# Reading a Helical Minibinder Against a Pectinesterase Inhibitor Domain, One Mutation at a Time

The target is a pectinesterase inhibitor domain-containing protein from Poaceae, the grass family. Proteins with this domain are best known for restraining the plant enzymes that modify cell-wall pectin.

Target sequence: MKLLQALCPLVFLLACSTSNASVLQDACKSFAAKHPETGYYAYCIKFFQADKGSGSADKRGLAAIAVKITGAAAKSTAQHIAALRASEKDTKRLAGLKDCSEVYSQAVDQTGVAAKGIASATPRGRADAVTALSAVEDAPGTCEQGFQDLGVPSPLASEDAEFRKEASIALSVTEAL

The site lies on target helices and is rich in acids: Asp99, Glu102, Asp128, Asp138 and Asp149 all sit there. Between them are small or uncharged residues such as Val103, Gln106, Thr131, Ala135 and Thr142, with Arg124 as a basic exception. The binder is a 70-residue minibinder that meets this surface with its first two helices.

Starting binder sequence: GLTDHEYHMLARRLLATAMKALEKSNLSDEARSEKREKAYMIFKKMMEAEEEKEREELIKELIAVIESIL

This is the structural model for those sequences.
């Protein structure tokens, strides 16, 4: 009796640590369950490795981390688009790249809106974050639609596909709050 | 009428205009959230719409949301 009572605090501490570690695993399992393609769980785990805090985060912390990583990716993609625009000579590809610059600028702004909504810890803040992240997740498809509408091959197909997955992780984790 | 390219980019630009206007607005948090959702829902319909008459109607709807914010 006394030995079991003395071990309860330690077992509780270990269960809490394990529970926090499994928040990341559960989030990535939920994300992968929505995507029948192979490798989505591993992708999600790797995505969160960009921030060391992911392994110990609760659900709200994990959502905030996902939005931070996605926002950085949007900025990085926007910088790559600017570099492509600087050297592009084809009028149609340039118009498509200009469209993508606008779309990714909007995505950067909307990750800011999402971060504020998550931090508020209110049902309305969550709803605002979900709406903002839905618009972020649509950004790569809008960029690709521009090249399709112009009848030219996209120079961003790989980056747009990667960004969509990142935004989808952020949206999935935020929807679970 | 607008080409598909012009139309799809107009839809995205109107959404961005609505989102910026909401950030600057004096609306209550509840009204801001409702109008944000409405603007996004109209944008999604715009990206799916193919008929010119439907496209014109959706442009007017999204502009009306923007005007209701200002």
């Amino acid at each position: 009796m006394k030995l079991l009572q003395a071990l309860c605090p330690l077992v509780f501490l270990l269960a809490c640590s394990t529970s926090n570690a499994s928040v990341l695993q559960d989030a990535c399992k939920s994300f992968a369950a929505k995507h029948p393609e192979t490798g989505y769980y591993a992708y999600c785990i790797k995505f969160f490795q960009a921030d060391k805090g992911s392994g110990s985060a609760d659900k709200r912390g994990l959502a905030a981390i996902a939005v931070k990583i996605t926002g950085a990716a949007a900025k990085s993609t926007a910088q790559h688009i600017a570099a492509l625009r600087a050297s592009e000579k084809d009028t149609k590809r340039l118009a498509g790249l200009k469209d993508c610059s606008e779309v990714y600028s909007q995505a950067v702004d909307q990750t800011g809106v999402a971060a504020k909504g998550i931090a508020s810890a209110t049902p309305r803040g969550r709803a605002d974050a979900v709406t903002a992240l839905s618009a972020v997740e649509d950004a790569p498809g809008t960029c690709e639609q521009g090249f399709q509408d112009l009848g030219v091959p996209s120079p961003l197909a790989s980056e747009d596909a990667e960004f969509r997955k990142e935004a989808s992780i952020a949206l999935s984790v935020t929807e679970a709050l | 009428g607008l080409t598909d390219h012009e139309y799809h980019m107009l839809a995205r630009r109107l959404l961005a205009t609505a989102m910026k206007a909401l950030e600057k607005s004096n609306l209550s948090d509840e009204a801001r959230s409702e109008k944000r959702e409405k603007a996004y829902m109209i944008f999604k319909k715009m990206m799916e719409a193919e008929e010119e008459k439907e496209r014109e109607e959706l442009i007017k709807e999204l502009i009306a949301v923007i005007e209701s914010i200002l």

Both the structures and the verdicts on binding below were computed; none was measured in an experiment. Each round introduced one mutation into the best design so far, which at first was the starting binder.

## Round 1: arginine 12 to leucine

Arginine 12, on the binder's first helix, packed against the target's Val103, Gln106, Ala139 and Thr142. It also hydrogen-bonded to Gln106 and to the backbone of Ala135. Leucine is greasy and uncharged.

Bearing the leucine, the binder was predicted to bind the target far less strongly, so arginine 12 stayed. The model gave no trustworthy placement for the variant, so its contacts cannot be read. A likely reason is that leucine cannot replace arginine's polar contacts.

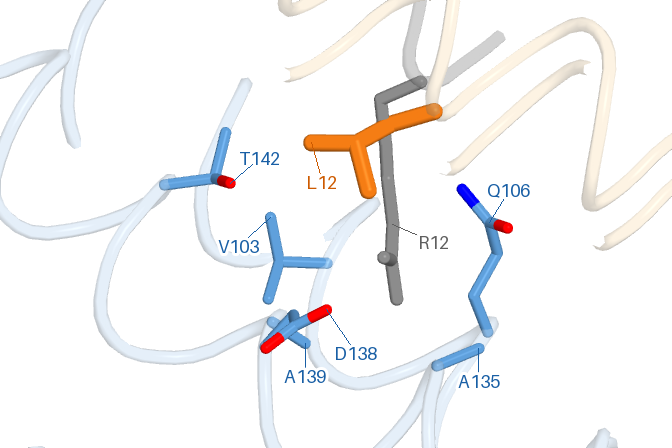
Close-up of arginine 12 to leucine, with the old side chain in gray, the new one in orange and target residues, including Val103, Gln106 and Thr142, in blue. Throughout, dashed lines are the polar contacts of just the one model drawn; the discussion ignores those that don't recur across predictions.

## Round 2: lysine 44 to methionine

Lysine 44, on the second helix, formed a salt bridge with the target's Asp138. Methionine is also long and flexible, but carries no charge.

Introduced into this binder, the mutation was predicted to be a large setback for binding, and lysine 44 was kept. Again no reliable pose emerged. The loss of a positive charge opposite Asp138 probably contributed, since methionine cannot form a salt bridge.

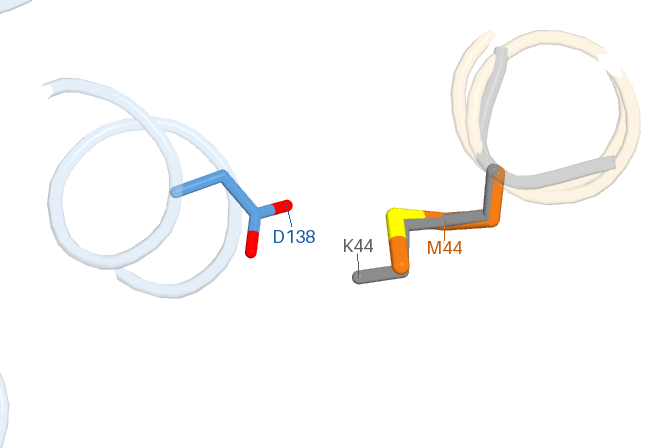
Close-up of lysine 44 to methionine, with the variant laid onto the earlier design's pose and the target's Asp138 drawn.

## Round 3: histidine 8 to aspartate

Histidine 8, on the first helix, packed on the target's Gln145 and hydrogen-bonded to Asp149. Aspartate is smaller and brings a negative charge to an acidic neighborhood.

Carrying aspartate 8, the binder was, in relation to the best design so far, about unchanged in predicted binding, and histidine was retained. The binder shifted in its pose, leaving aspartate 8 with only a slight contact to the target's Thr142. Elsewhere, the binder's histidine 5 picked up contacts with Thr142 and its glutamate 37 a salt bridge with Arg124, while arginine 12 lost its bond to Gln106. These gains may have offset the losses.

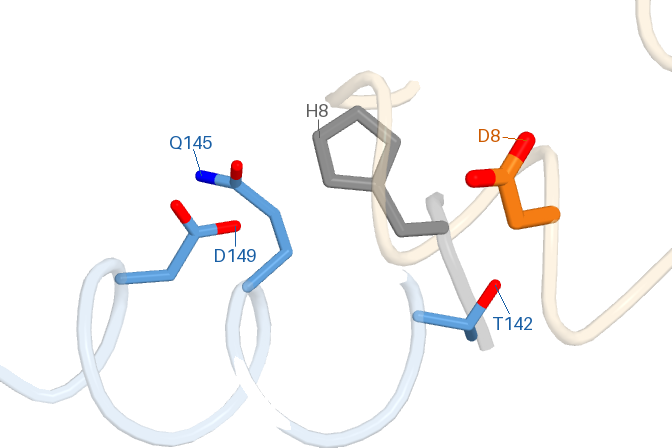
Close-up of histidine 8 to aspartate, with the target's Thr142, Gln145 and Asp149 drawn.

## Round 4: serine 25 to lysine

Serine 25 sits in the binder's loop and had no steady contact with the target. Lysine is longer and positively charged.

The interaction between the target and the lysine 25 variant was predicted to be essentially unaffected, and serine stayed. The lysine found no steady partner either, which fits the flat result: a charge that reaches nothing has little to offer.

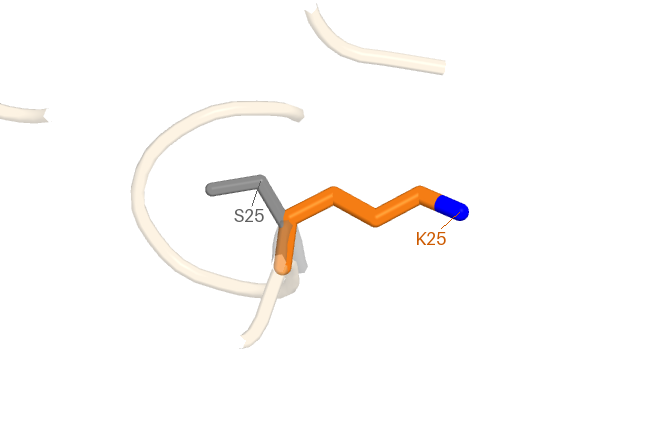
Close-up of serine 25 to lysine, where no target residue is close enough to be drawn.

## Round 5: glutamate 37 to aspartate

Glutamate 37, on the second helix, made only a glancing contact with the target's Thr131. Aspartate keeps the negative charge on a shorter side chain.

Predicted binding of the target after this mutation deteriorated sharply, and glutamate 37 was kept. Yet in the model aspartate 37 formed a hydrogen bond to Thr131, a contact that glutamate had lacked. The contacts therefore do not explain the drop.

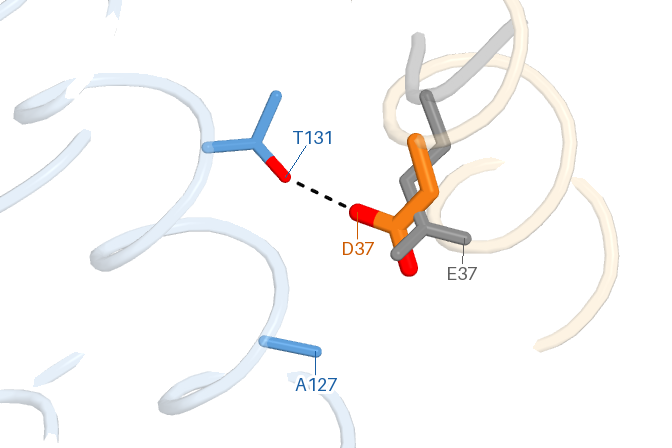
Close-up of glutamate 37 to aspartate, with the target's Ala127 and Thr131 drawn.

## Round 6: arginine 12 to lysine

This round returned to arginine 12, with its packing on Val103, Gln106, Ala139 and Thr142 and its hydrogen bonds to Gln106 and the Ala135 backbone. Lysine preserves the positive charge but has a smaller polar end.

Bearing lysine 12, the binder was predicted to bind the target with about the same strength, and the arginine was carried on. Lysine packed only on Val103 and Thr142. Elsewhere, the binder's tyrosine 40 gained a hydrogen bond to the backbone of Ser134, and aspartate 29 packed on Arg124. Set beside the leucine result, this suggests that a long, positively charged chain matters more here than arginine's exact contacts.

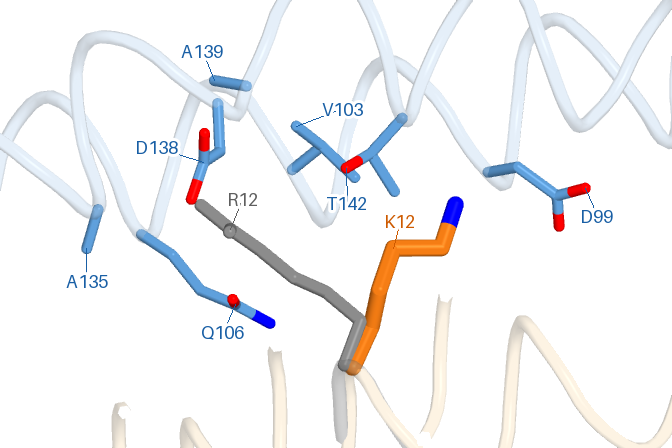
Close-up of arginine 12 to lysine, with target residues including Asp99, Val103, Gln106 and Thr142 drawn.

## Round 7: lysine 44 to valine

Lysine 44 was again the residue bridging to the target's Asp138. Valine is uncharged, like methionine, but shorter and branched.

Introduced into this binder, valine 44 was predicted to be a large setback for binding, so lysine remained. The variant could not be placed with confidence. Two uncharged replacements of different shapes had now fared badly, consistent with a need for positive charge opposite Asp138.

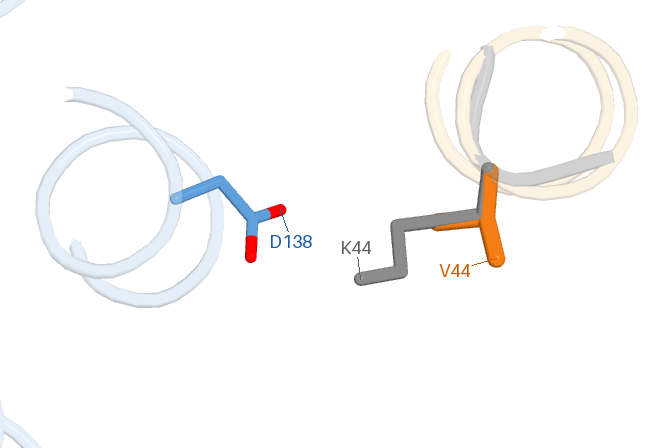
Close-up of lysine 44 to valine, with the variant laid onto the earlier design's pose and the target's Asp138 drawn.

## Round 8: methionine 19 to isoleucine

Methionine 19, on the first helix, packed on the target's Gln110. Isoleucine is similarly greasy, but branched and less extended.

Carrying isoleucine 19, the binder was, in relation to the best design so far, impaired in predicted binding, and methionine stayed. Isoleucine only grazed Gln110. The binder's arginine 12 exchanged its bond to Gln106 for one to Thr142, and arginine 36 lost its packing on Thr131. The shorter reach of isoleucine may account for the weaker contact with Gln110.

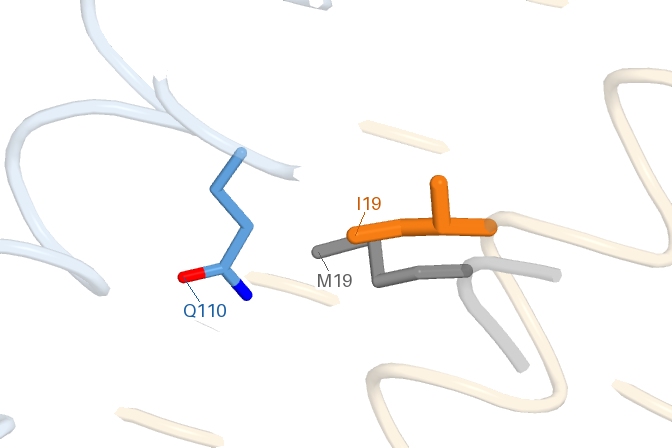
Close-up of methionine 19 to isoleucine, with the target's Gln110 drawn.

## Round 9: tyrosine 40 to alanine

Tyrosine 40, on the second helix, packed on the target's Thr131, Ser134 and Ala135 and hydrogen-bonded to Asp138. Alanine removes both the ring and the hydroxyl.

The interaction between the target and the alanine 40 variant was predicted to suffer, and tyrosine was kept. Alanine retained only the packing on Thr131. Histidine 5 of the binder gained contacts with Thr142 and Gln145, but these evidently did not compensate. Losing a large aromatic surface and a hydrogen bond together is a plausible cause.

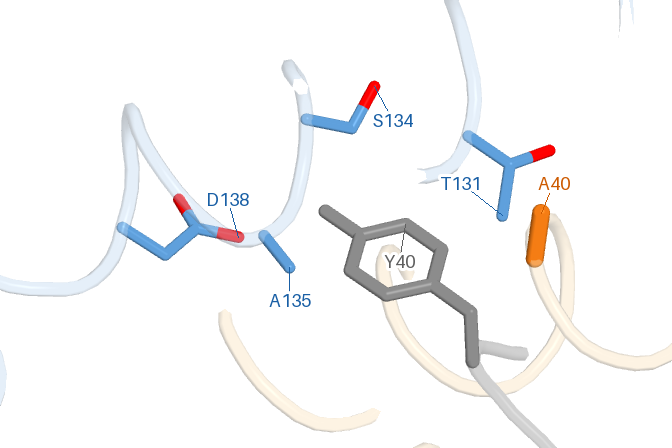
Close-up of tyrosine 40 to alanine, with the target's Thr131, Ser134, Ala135 and Asp138 drawn.

## Round 10: histidine 5 to isoleucine

Histidine 5, near the start of the first helix, hydrogen-bonded to the target's Asp99 and packed on Asp99, Asp149 and Leu150. Isoleucine could still offer greasy contact, but no hydrogen bond.

Predicted binding of the target after this mutation deteriorated sharply, and histidine 5 stayed. With no dependable pose, the new contacts are unknown. An uncharged, nonpolar side chain is probably a poor match for the two acids here.

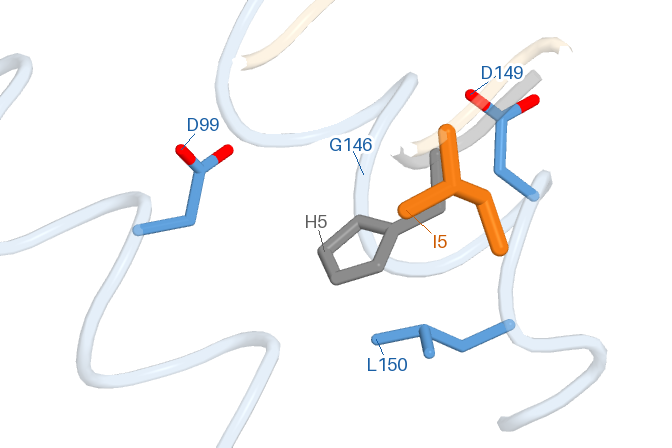
Close-up of histidine 5 to isoleucine, with the target's Asp99, Gly146, Asp149 and Leu150 drawn.

## Round 11: methionine 9 to arginine

Methionine 9, on the first helix, packed on the target's Asp99 and Val103. Arginine swaps a greasy chain for a long, positively charged one.

Bearing arginine 9, the binder was predicted to bind the target far more strongly, and it became the best design so far. Arginine 9 itself only skimmed Asp99. Its neighbor arginine 12, however, now formed salt bridges with Asp99 and Glu102, giving up its hydrogen bonds to Gln106 and the Ala135 backbone. Added positive charge beside these acids probably helped, partly through this rearrangement.

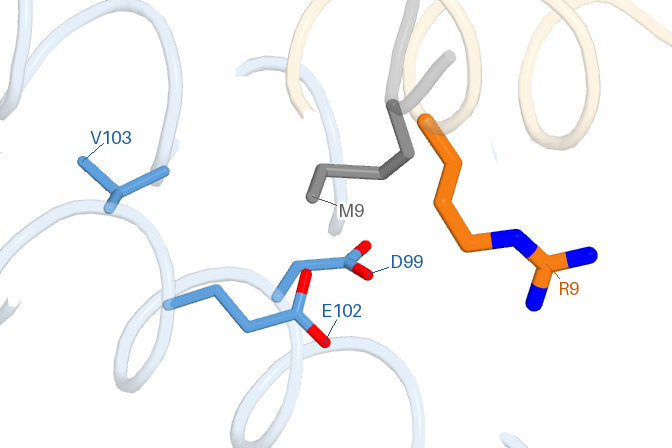
Close-up of methionine 9 to arginine, with the target's Asp99, Glu102 and Val103 drawn.

## Round 12: glutamate 23 to tyrosine

In the design with arginine 9, glutamate 23, toward the end of the first helix, lightly touched the target's Val113. Tyrosine is bulkier, aromatic and uncharged.

Introduced into this binder, tyrosine 23 was predicted to be a large setback for binding, so glutamate was retained. The tyrosine did pack on Val113, but arginine 12 lost its salt bridge with Glu102, and tyrosine 40 lost its contacts with Ser134. The bulk may have disturbed better contacts elsewhere.

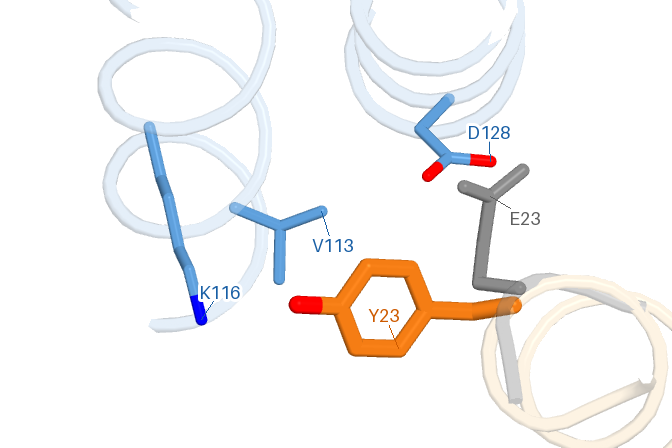
Close-up of glutamate 23 to tyrosine, with the old binder laid onto the new pose and the target's Val113, Lys116 and Asp128 drawn.

## Round 13: aspartate 29 to glutamate

Aspartate 29, on the second helix, packed on the target's Arg124. Glutamate has the same charge and a longer chain.

Carrying glutamate 29, the binder was, in relation to the best design so far, about unchanged in predicted binding, and aspartate stayed. Glutamate left Arg124 and came near Asp128, a like charge. That looks unfavorable, yet the effect was small, perhaps because this position contributes little.

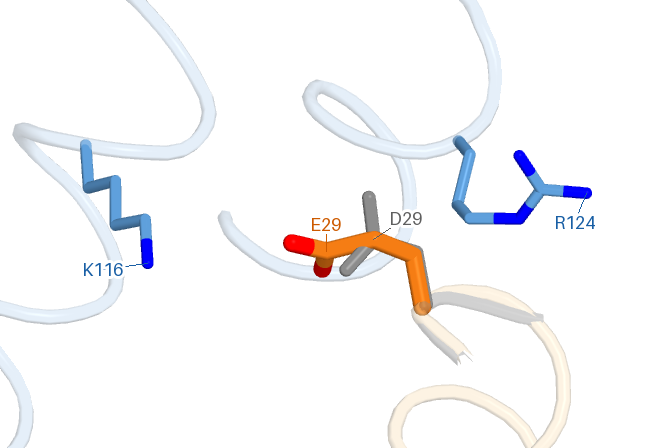
Close-up of aspartate 29 to glutamate, with the target's Lys116 and Arg124 drawn.

## Round 14: histidine 5 to tyrosine

Histidine 5 now hydrogen-bonded to the target's Asp99 and packed on Asp149 and Leu150. Tyrosine is also aromatic and able to hydrogen-bond, but larger.

The interaction between the target and the tyrosine 5 variant was predicted to benefit, and tyrosine 5 joined arginine 9 in the best design so far. Tyrosine kept the hydrogen bond and the packing, and added packing on Asp99. Arginine 9 gained a salt bridge with Asp99, while arginine 12 lost its bridge with Glu102. The larger ring, with its polar group retained, is a reasonable explanation.

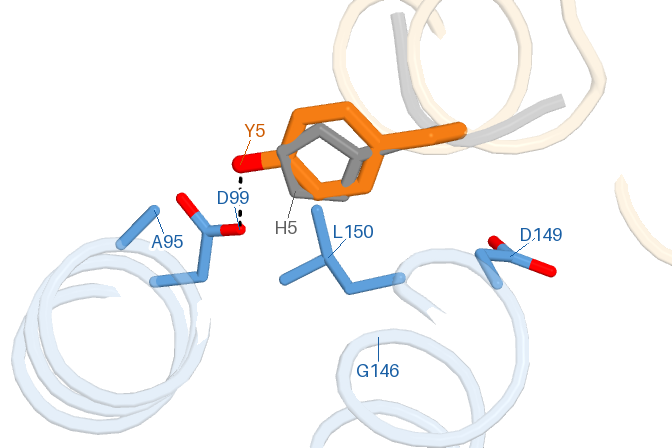
Close-up of histidine 5 to tyrosine, with target residues including Asp99, Asp149 and Leu150 drawn.

## Round 15: lysine 45 to glutamate

Lysine 45, on the second helix, had no steady contact with the target. Glutamate reverses its charge.

Predicted binding of the target after this mutation remained comparable, and lysine was kept. Glutamate made no steady contact either, so even a reversed charge seems to matter little at this distance.

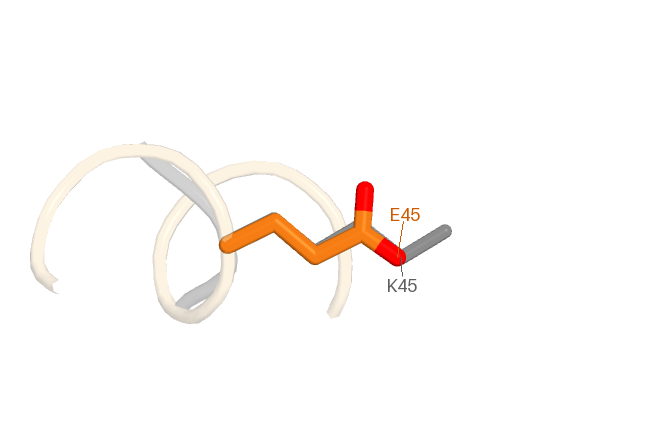
Close-up of lysine 45 to glutamate, where no target residue is close enough to be drawn.

## Round 16: phenylalanine 43 to tyrosine

Phenylalanine 43, on the second helix, just brushed the target's Thr142. Tyrosine keeps the aromatic ring and adds a hydroxyl.

Bearing tyrosine 43, the binder was predicted to bind the target more strongly, and the mutation was carried forward with arginine 9 and tyrosine 5. Tyrosine hydrogen-bonded to Thr142, and arginine 12 regained its salt bridge with Glu102. The added hydroxyl suits a polar neighbor such as threonine.

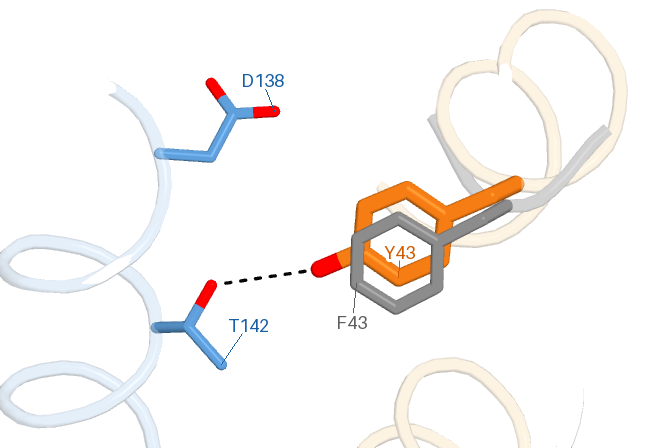
Close-up of phenylalanine 43 to tyrosine, with the target's Asp138 and Thr142 drawn.

## Round 17: tyrosine 40 to arginine

Tyrosine 40 packed on the target's Thr131, Ser134 and Ala135, and hydrogen-bonded to Asp138 and the Ser134 backbone. Arginine offers length and positive charge in place of the ring.

Introduced into this binder, arginine 40 was predicted to be a large setback for binding, and tyrosine stayed. Arginine did form a salt bridge with Asp138 and packed on Ser134 and Ala135, but the contact with Thr131 was gone, as was arginine 12's packing on Glu102. Charge apparently could not stand in for the aromatic ring.

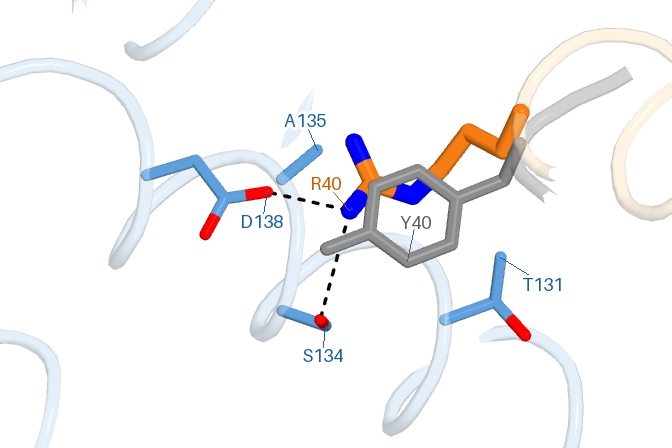
Close-up of tyrosine 40 to arginine, with the target's Thr131, Ser134, Ala135 and Asp138 drawn.

## The final design

The overall best was the design from round 16, carrying tyrosine 5, arginine 9 and tyrosine 43. It was predicted to bind far more strongly than the starting binder.

Final binder sequence: GLTDYEYHRLARRLLATAMKALEKSNLSDEARSEKREKAYMIYKKMMEAEEEKEREELIKELIAVIESIL

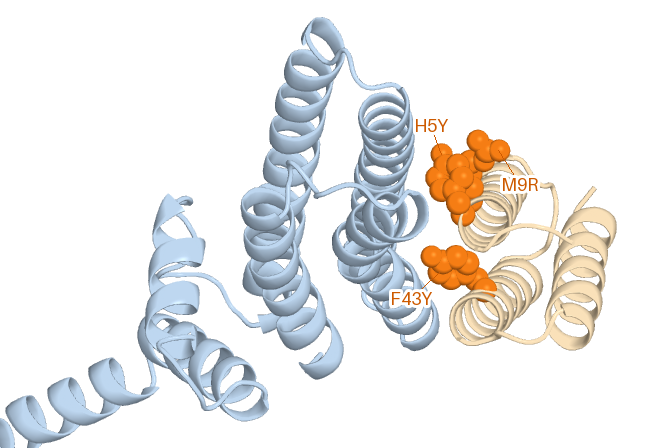
The whole final complex, with the target in pale blue, the binder in pale orange and the side chains that differ from the start as orange spheres.

## What this target wants from a binder

The predictions favor positive charge facing the target's acids. Position 12 wants a long basic side chain: lysine held its own, while leucine did not. Position 44 wants lysine opposite Asp138, as both uncharged substitutes did badly. Arginine at position 9 was favored too, though its benefit may come partly through arginine 12.

They also favor aromatic side chains with a polar group. At position 5, tyrosine beat histidine and isoleucine failed; at position 40, neither alanine nor arginine replaced tyrosine. At position 43, tyrosine's hydroxyl finds Thr142. Position 19 favors methionine over isoleucine beside Gln110.

The things to avoid are greasy replacements where a polar or charged residue meets an acid, and bulk at position 23. Glutamate 37 is best left alone, although the contacts do not say why. Positions 25 and 45, which touch nothing, offered no gain when their charge changed, and the single changes tried at 8 and 29 made little difference. A new contact is not enough by itself: several variants gained one and were still predicted to bind less well.